# Fitting a helical minibinder to a DUF5071 protein

The target is a DUF5071 domain-containing protein from the bacterial family Paenibacillaceae. Its binding site spans several helices and neighbouring loops, mixing aromatic and aliphatic side chains with polar and charged ones.

Target sequence: MRDLIPKDKHDLDSIWRLQQHSAEEISEILPELFEWLQDINWPVANELTKVLPKYGDILIPHIEKALRSGDPQWQFSLLQYLIRELSKESSLLVRDTIQQIADNPTPSEILEEIHLLARETLQIIGKK

The binder has 76 residues and meets this site mainly through its first two helices.

Starting design: RSHLRLMRKFIDLQDAVFDEATEKYNLTKEQKVYFKSRFSDKVDEYMELYKEGKATDEELVKKMEEFLKGVVKEIQ

Predicted complex (target, then binder):
């Protein structure tokens, strides 16, 4: 399974092979995969947001970690491109964490408008 | 002013152009990697211009659309 971790930002083949595996098979490498989501402009990051949503609730601890990191780029990738593609059921599991960002943003989160993105994402979750 | 708002516009544009291209053409894996890599490099270039105040977001979105359509013509 560790050969499914991208070797660099252009290694889309690893992501395409990843999607052929079950949640149980990939759960061990999820921490490393989520590190690749820190910059949505990396081709592997963008592709990961399209492959990962089907894995459902096993993603939640990793989403929570990234949202709580205070890193606006990481938060942006999750809020704009990953969480919105989750099922209603899965997205509700991270709703409280998203609400905290909306209500109590750090200065860097305010500068990058992450709190506004969080509010937008909550509206999308509520409409599912 | 947030550069992530411009990033969102670029990503959404790339997704739309890429999806249209893959519906119309039988692109190889190498062509798909090439398209996405060319996009990522151009984002870095245009984002630098934006942060330096050398271009508006409207100008850069128009340039990106032209660029991406050109990449499709190059590979199809």
């Amino acid at each position: 399974m560790r050969d499914l971790i991208p070797k660099d930002k252009h290694d889309l083949d690893s992501i395409w092979r990843l999607q052929q595996h079950s949640a149980e098979e990939i759960s061990e490498i999820l921490p490393e995969l989520f590190e690749w989501l820190q910059d949505i402009n990396w081709p592997v990051a963008n592709e990961l947001t399209k492959v990962l949503p089907k894995y459902g609730d096993i993603l939640i601890p990793h989403i929570e970690k990234a949202l709580r990191s205070g890193d606006p780029q990481w938060q942006f990738s999750l809020l704009q491109y990953l969480i919105r593609e989750l099922s209603k059921e899965s997205s509700l599991l991270v709703r409280d964490t998203i609400q905290q960002i909306a209500d109590n943003p750090t200065p860097s989160e305010i500068l990058e408008e992450i709190h506004l993105l969080a509010r937008e994402t909550l509206q999308i979750i509520g409409k599912k | 002013r947030s550069h992530l708002r411009l990033m969102r516009k670029f990503i959404d544009l790339q997704d739309a152009v890429f999806d249209e291209a893959t519906e119309k053409y039988n692109l190889t894996k190498e062509q798909k990697v090439y398209f996405k890599s060319r996009f990522s490099d151009k984002v870095d270039e245009y984002m630098e211009l934006y942060k330096e105040g050398k271009a508006t977001d409207e100008e850069l979105v128009k340039k990106m659309e032209e660029f991406l359509k050109g990449v499709v013509k190059e590979i199809q």

All structures and outcomes here are computed predictions, with no measured affinities behind them. Each variant is made from the running best, initially the starting design, and compared with it.

## Along the two contact helices

What does I11M do in the binder's first helix? The variant ranks about the same. Isoleucine rests against target I40 and Y81, and the longer methionine keeps both while reaching N46. Either hydrophobic side chain seems to serve, and I11 stays.

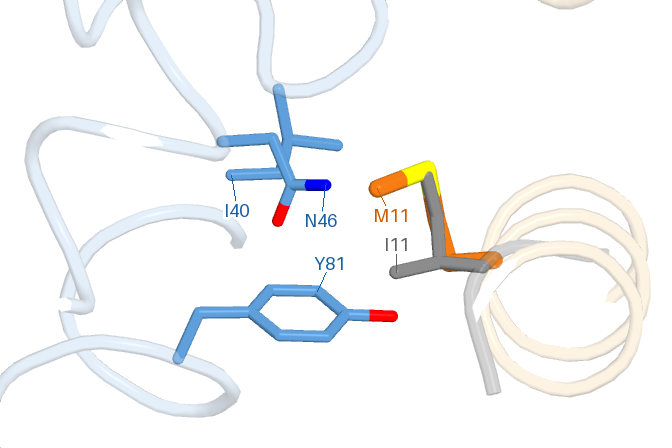
I11M, with the old side chain in gray, the new one in orange and target I40, N46 and Y81 in blue. Only one of the repeated predictions is pictured each time, with dashes for its possible hydrogen bonds; only those that persist from model to model count as bonds in the text.

How does the second helix respond to V33P? This variant comes out far behind in the prediction. Valine lies against target L12 and W16, whereas proline makes no lasting contact, and the binder shifts its pose. Proline lacks the backbone NH that helical hydrogen bonding needs, so it probably distorts the helix as well. V33 is kept.

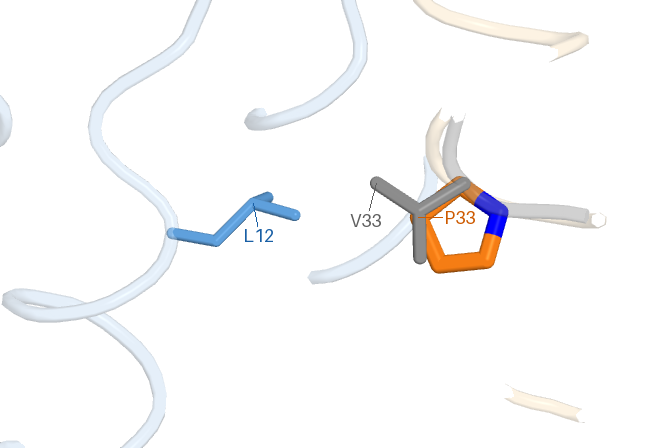
V33P near target L12, with the old binder laid onto the new pose.

What about K36Y, one turn further along? It is predicted to bind much more weakly. Lysine touches target L12 and forms a salt bridge with E47, though it sits near the like-charged K50. Tyrosine keeps L12, adds P43 and hydrogen bonds to K50, but loses the bridge. These contacts do not clearly explain the drop, though the rigid ring may fit poorly. K36 remains.

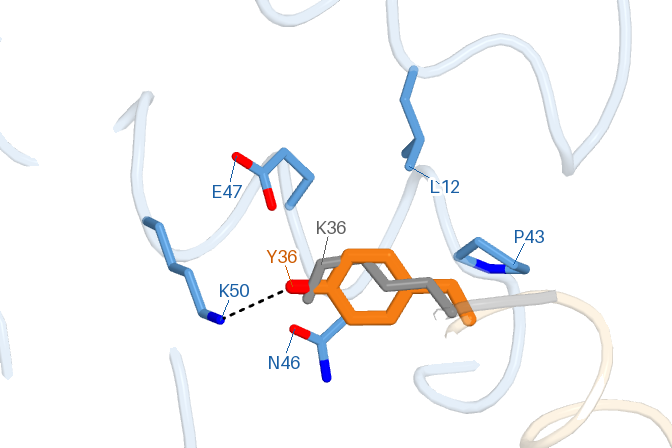
K36Y among target L12, P43, N46, E47 and K50.

## The patch around target F76

What happens when R8Y/D12L/F39L alters both helices? The score is essentially unchanged. Binder Y8 keeps arginine's contact with target F76 but loses its hydrogen bond to Q80. Binder L12 trades a hydrogen bond to target Y81 for packing against Q80 and Y81, and L39 loses phenylalanine's glancing contact with target N41. Gains and losses may cancel, and none of these edits is kept.

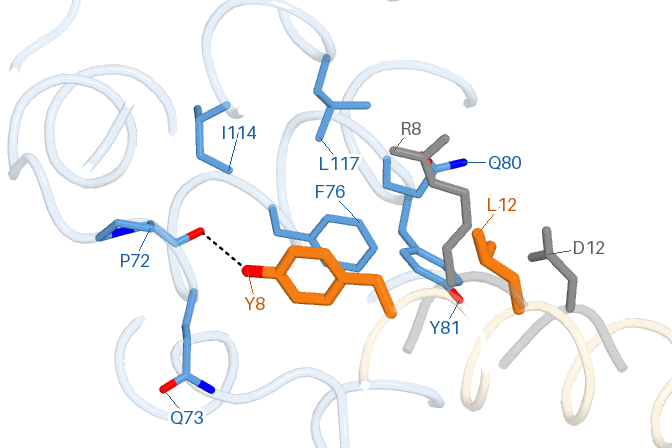
R8Y and D12L beside target residues including F76, Q80 and Y81.

How does L4F fare near the start of the first helix? It comes out ahead in the prediction and becomes the running best. Leucine touches target F76 and E112, and phenylalanine extends that to P72, Q73 and I114. The broad, flat ring probably fills this patch more completely.

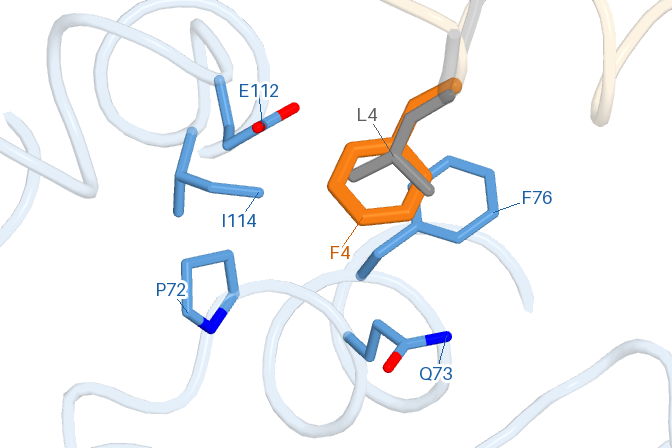
L4F with target P72, Q73, F76, E112 and I114.

Where does F4Y/R8K/K36N land? It ranks far lower and is set aside. Binder Y4 loses target P72 and I114. Binder K8 still touches target Q80, but gives up arginine's hydrogen bond there, its F76 contact and its salt bridge with E120. On the second helix, N36 stays against target L12. Thinner packing around the patch is a plausible cause, but no single edit can be blamed.

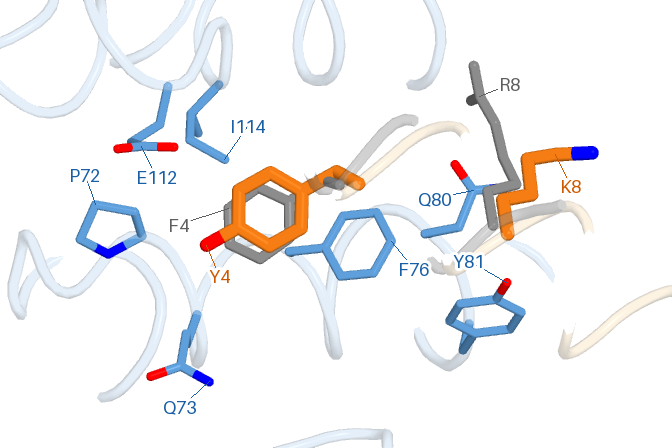
F4Y and R8K near target residues including P72, F76, Q80 and I114.

What does F4I do alone? Its predicted effect is strongly negative. Isoleucine retains target P72, F76 and E112 and adds a backbone hydrogen bond to E112, but loses Q73 and I114. Shape appears to matter beyond hydrophobicity, since this smaller, branched side chain covers less of the patch. F4 stays.

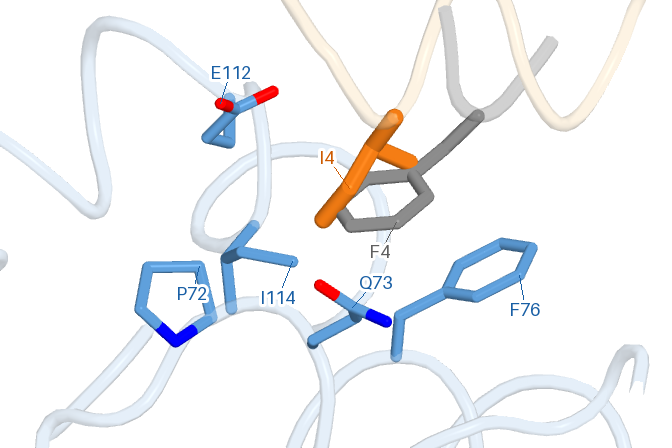
F4I with target P72, Q73, F76, E112 and I114.

## The loops around target N41

What follows from F39R in the second helix? The variant is predicted to bind more tightly, and R39 is carried forward. Phenylalanine only grazes target N41, while arginine hydrogen bonds to both its backbone and its side chain. A long hydrogen bond donor seems to suit this polar spot, which leucine also failed to engage.

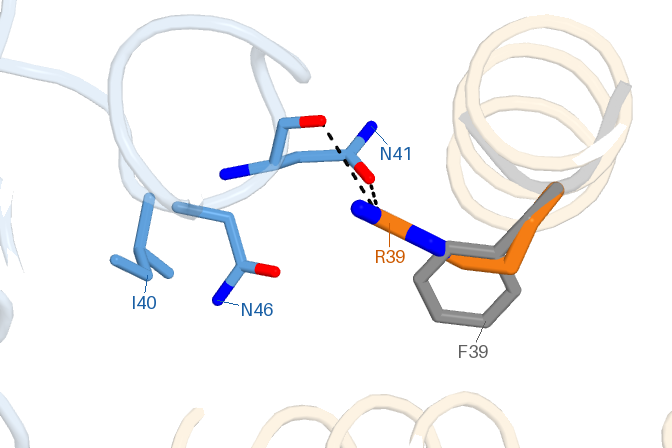
F39R beside target I40, N41 and N46.

And S40H, next door? The prediction is about level, so serine stays. Serine hydrogen bonds to target N41 and touches P43. Histidine keeps a backbone hydrogen bond to N41, bonds to K9 and spreads across K9, H10, N41, W42 and P43. Meanwhile binder S37 loses its hydrogen bond to target H10, which may offset the wider contact.

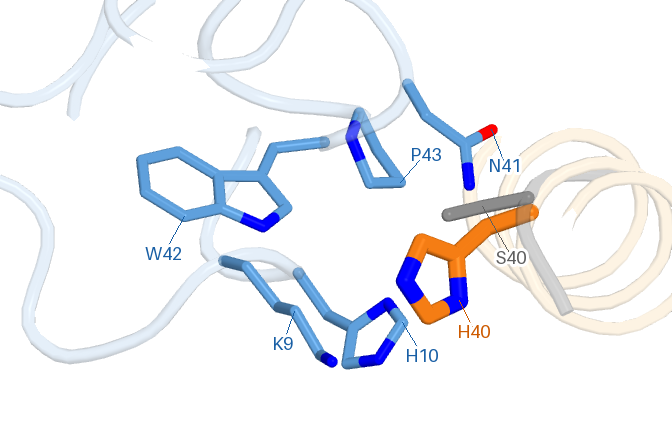
S40H among target K9, H10, N41, W42 and P43.

## The acidic edge at target E112 and E113

Does S2H matter, in the binder's opening loop? It leaves the ranking much as it was and is not adopted. Serine hydrogen bonds to the backbone of target E112 and touches E113, while histidine finds no consistent partner. Those peripheral contacts apparently contribute little.

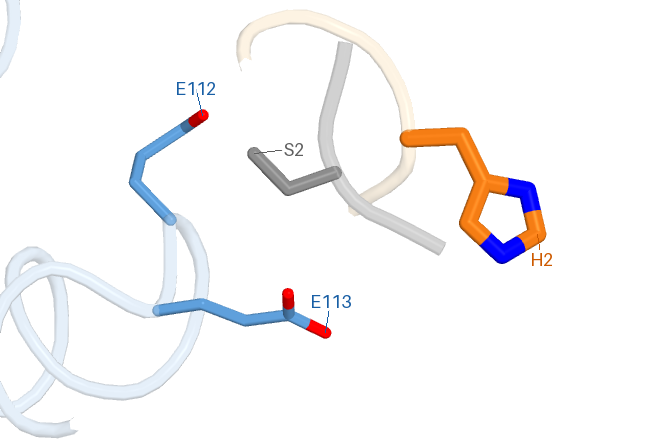
S2H near target E112 and E113.

What of R5F, in the first helix? The variant is comparable by the score, and R5 remains. Arginine's salt bridge with target E113 disappears, and phenylalanine makes no stable contact in its place. Salt bridges exposed to water often add little, which may be the case here.

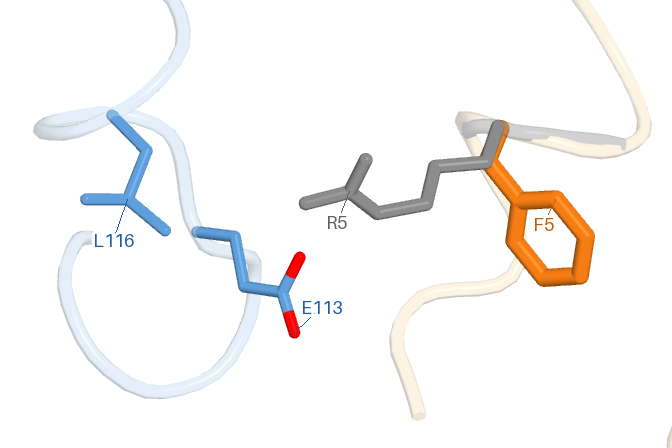
R5F near target E113 and L116.

## Across the middle of the interface

What does R8K/R38E/S40H do across the two helices? It is superior by the score and becomes the running best. Binder K8 keeps touching target Q80 and gains a backbone hydrogen bond to Y81, while losing arginine's F76 contact, Q80 hydrogen bond and E120 salt bridge. Binder H40 again spreads beyond serine's reach to target K9, H10 and W42. Neither R38 nor E38 in the binder holds a contact with the target.

S40H alone made no clear difference, so the gain seems to need at least one of the other edits. The contacts do not reveal which.

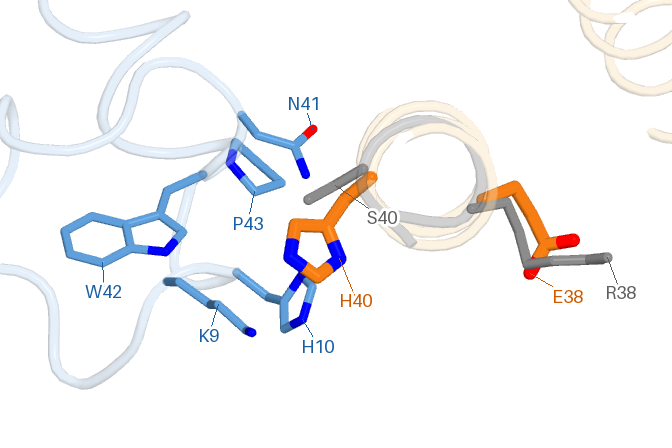
S40H and R38E, with target K9, H10, N41, W42 and P43.

How does the charge reversal K36E play out in the second helix? Predicted binding hardly changes, and K36 is retained. Glutamate keeps the packing against target L12 and P43. It loses lysine's hydrogen bond to N46 and salt bridge with E47, but also removes a positive charge near target K50, so the effects may balance. This suggests that the lost bridge alone does not explain the K36Y result.

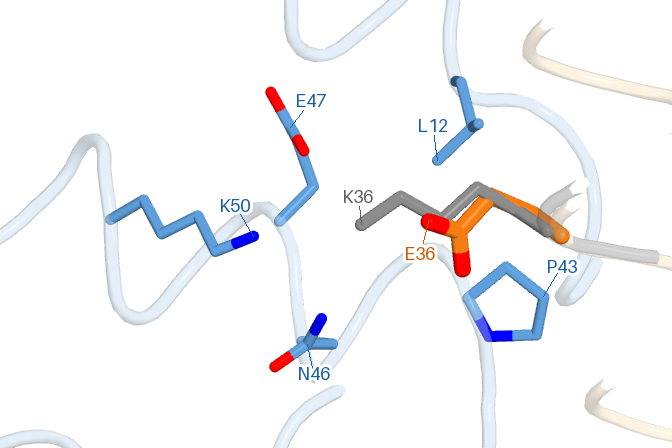
K36E among target L12, P43, N46, E47 and K50.

What does I11M do in this newer background? Once again it ranks about level, and isoleucine stays. Methionine keeps target Y81 and this time exchanges I40 for N46, consistent with some tolerance for different hydrophobic shapes.

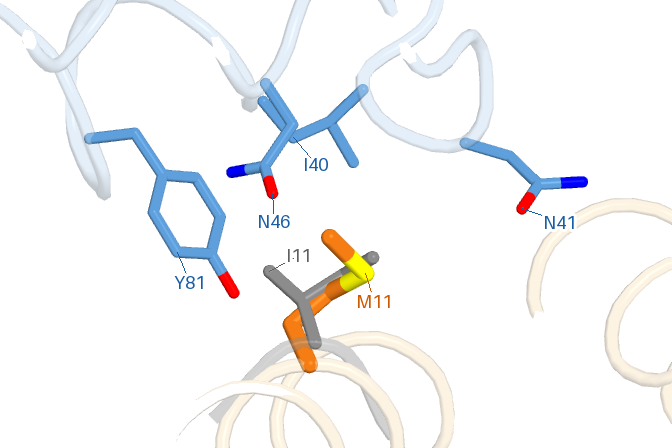
I11M with target I40, N41, N46 and Y81.

What happens when H40F swaps one ring for another? The variant ranks lower, so H40 is kept. Phenylalanine lies against the same target residues, but the hydrogen bond to target K9 and the backbone hydrogen bond to N41 both vanish. Since serine and histidine each form hydrogen bonds here and performed alike, polarity probably matters more than size.

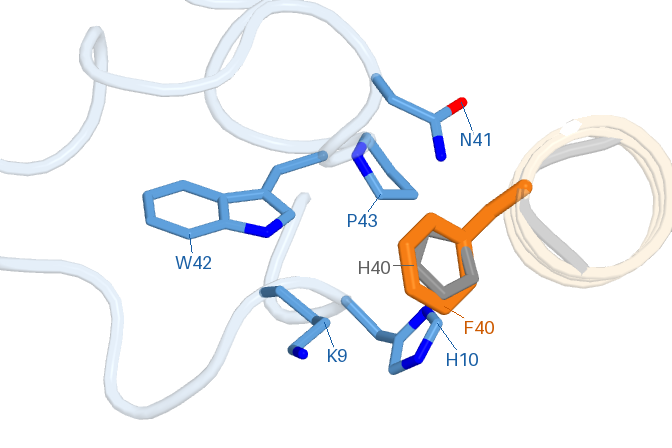
H40F among target K9, H10, N41, W42 and P43.

How does D15E fare in the first helix? It is roughly tied in the prediction, and D15 stays. Both acids hydrogen bond to target N46 and form a salt bridge with K50. The longer glutamate also rests against K50, with no evident benefit.

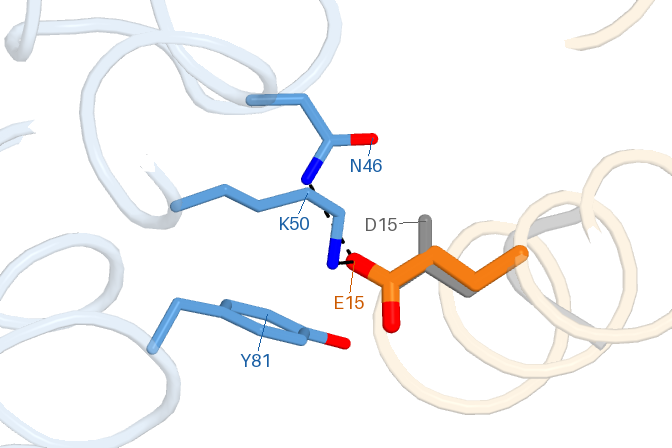
D15E beside target N46, K50 and Y81.

## The interface as a whole

The overall best design carries L4F/R8K/R38E/F39R/S40H. It ranks far higher than the starting design, and its interface is predicted with confidence.

Final sequence: RSHFRLMKKFIDLQDAVFDEATEKYNLTKEQKVYFKSERHDKVDEYMELYKEGKATDEELVKKMEEFLKGVVKEIQ

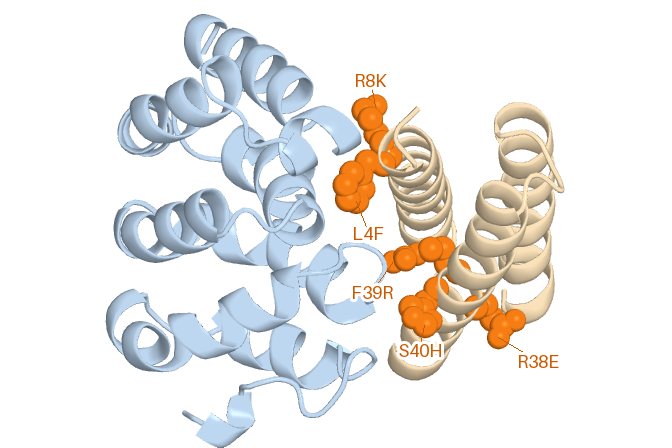
The final complex, with the target in pale blue, the binder in pale orange and side chains that differ from the start as orange spheres.

The predictions favor phenylalanine at binder position 4, covering the patch around target F76, and arginine at 39, donating hydrogen bonds to target N41. At binder position 40 they favor a side chain that can hydrogen bond, with histidine coming out ahead only alongside K8 and E38. Hydrophobic binder residues support the rest: isoleucine or methionine at 11 against target Y81, and valine at 33 against target L12 and W16.

Binder positions 2 and 5 appear more forgiving, 15 accepts either acid, and 36 accepts a flexible side chain of either charge. The predictions argue against isoleucine at 4, proline at 33, tyrosine at 36 and phenylalanine at 40.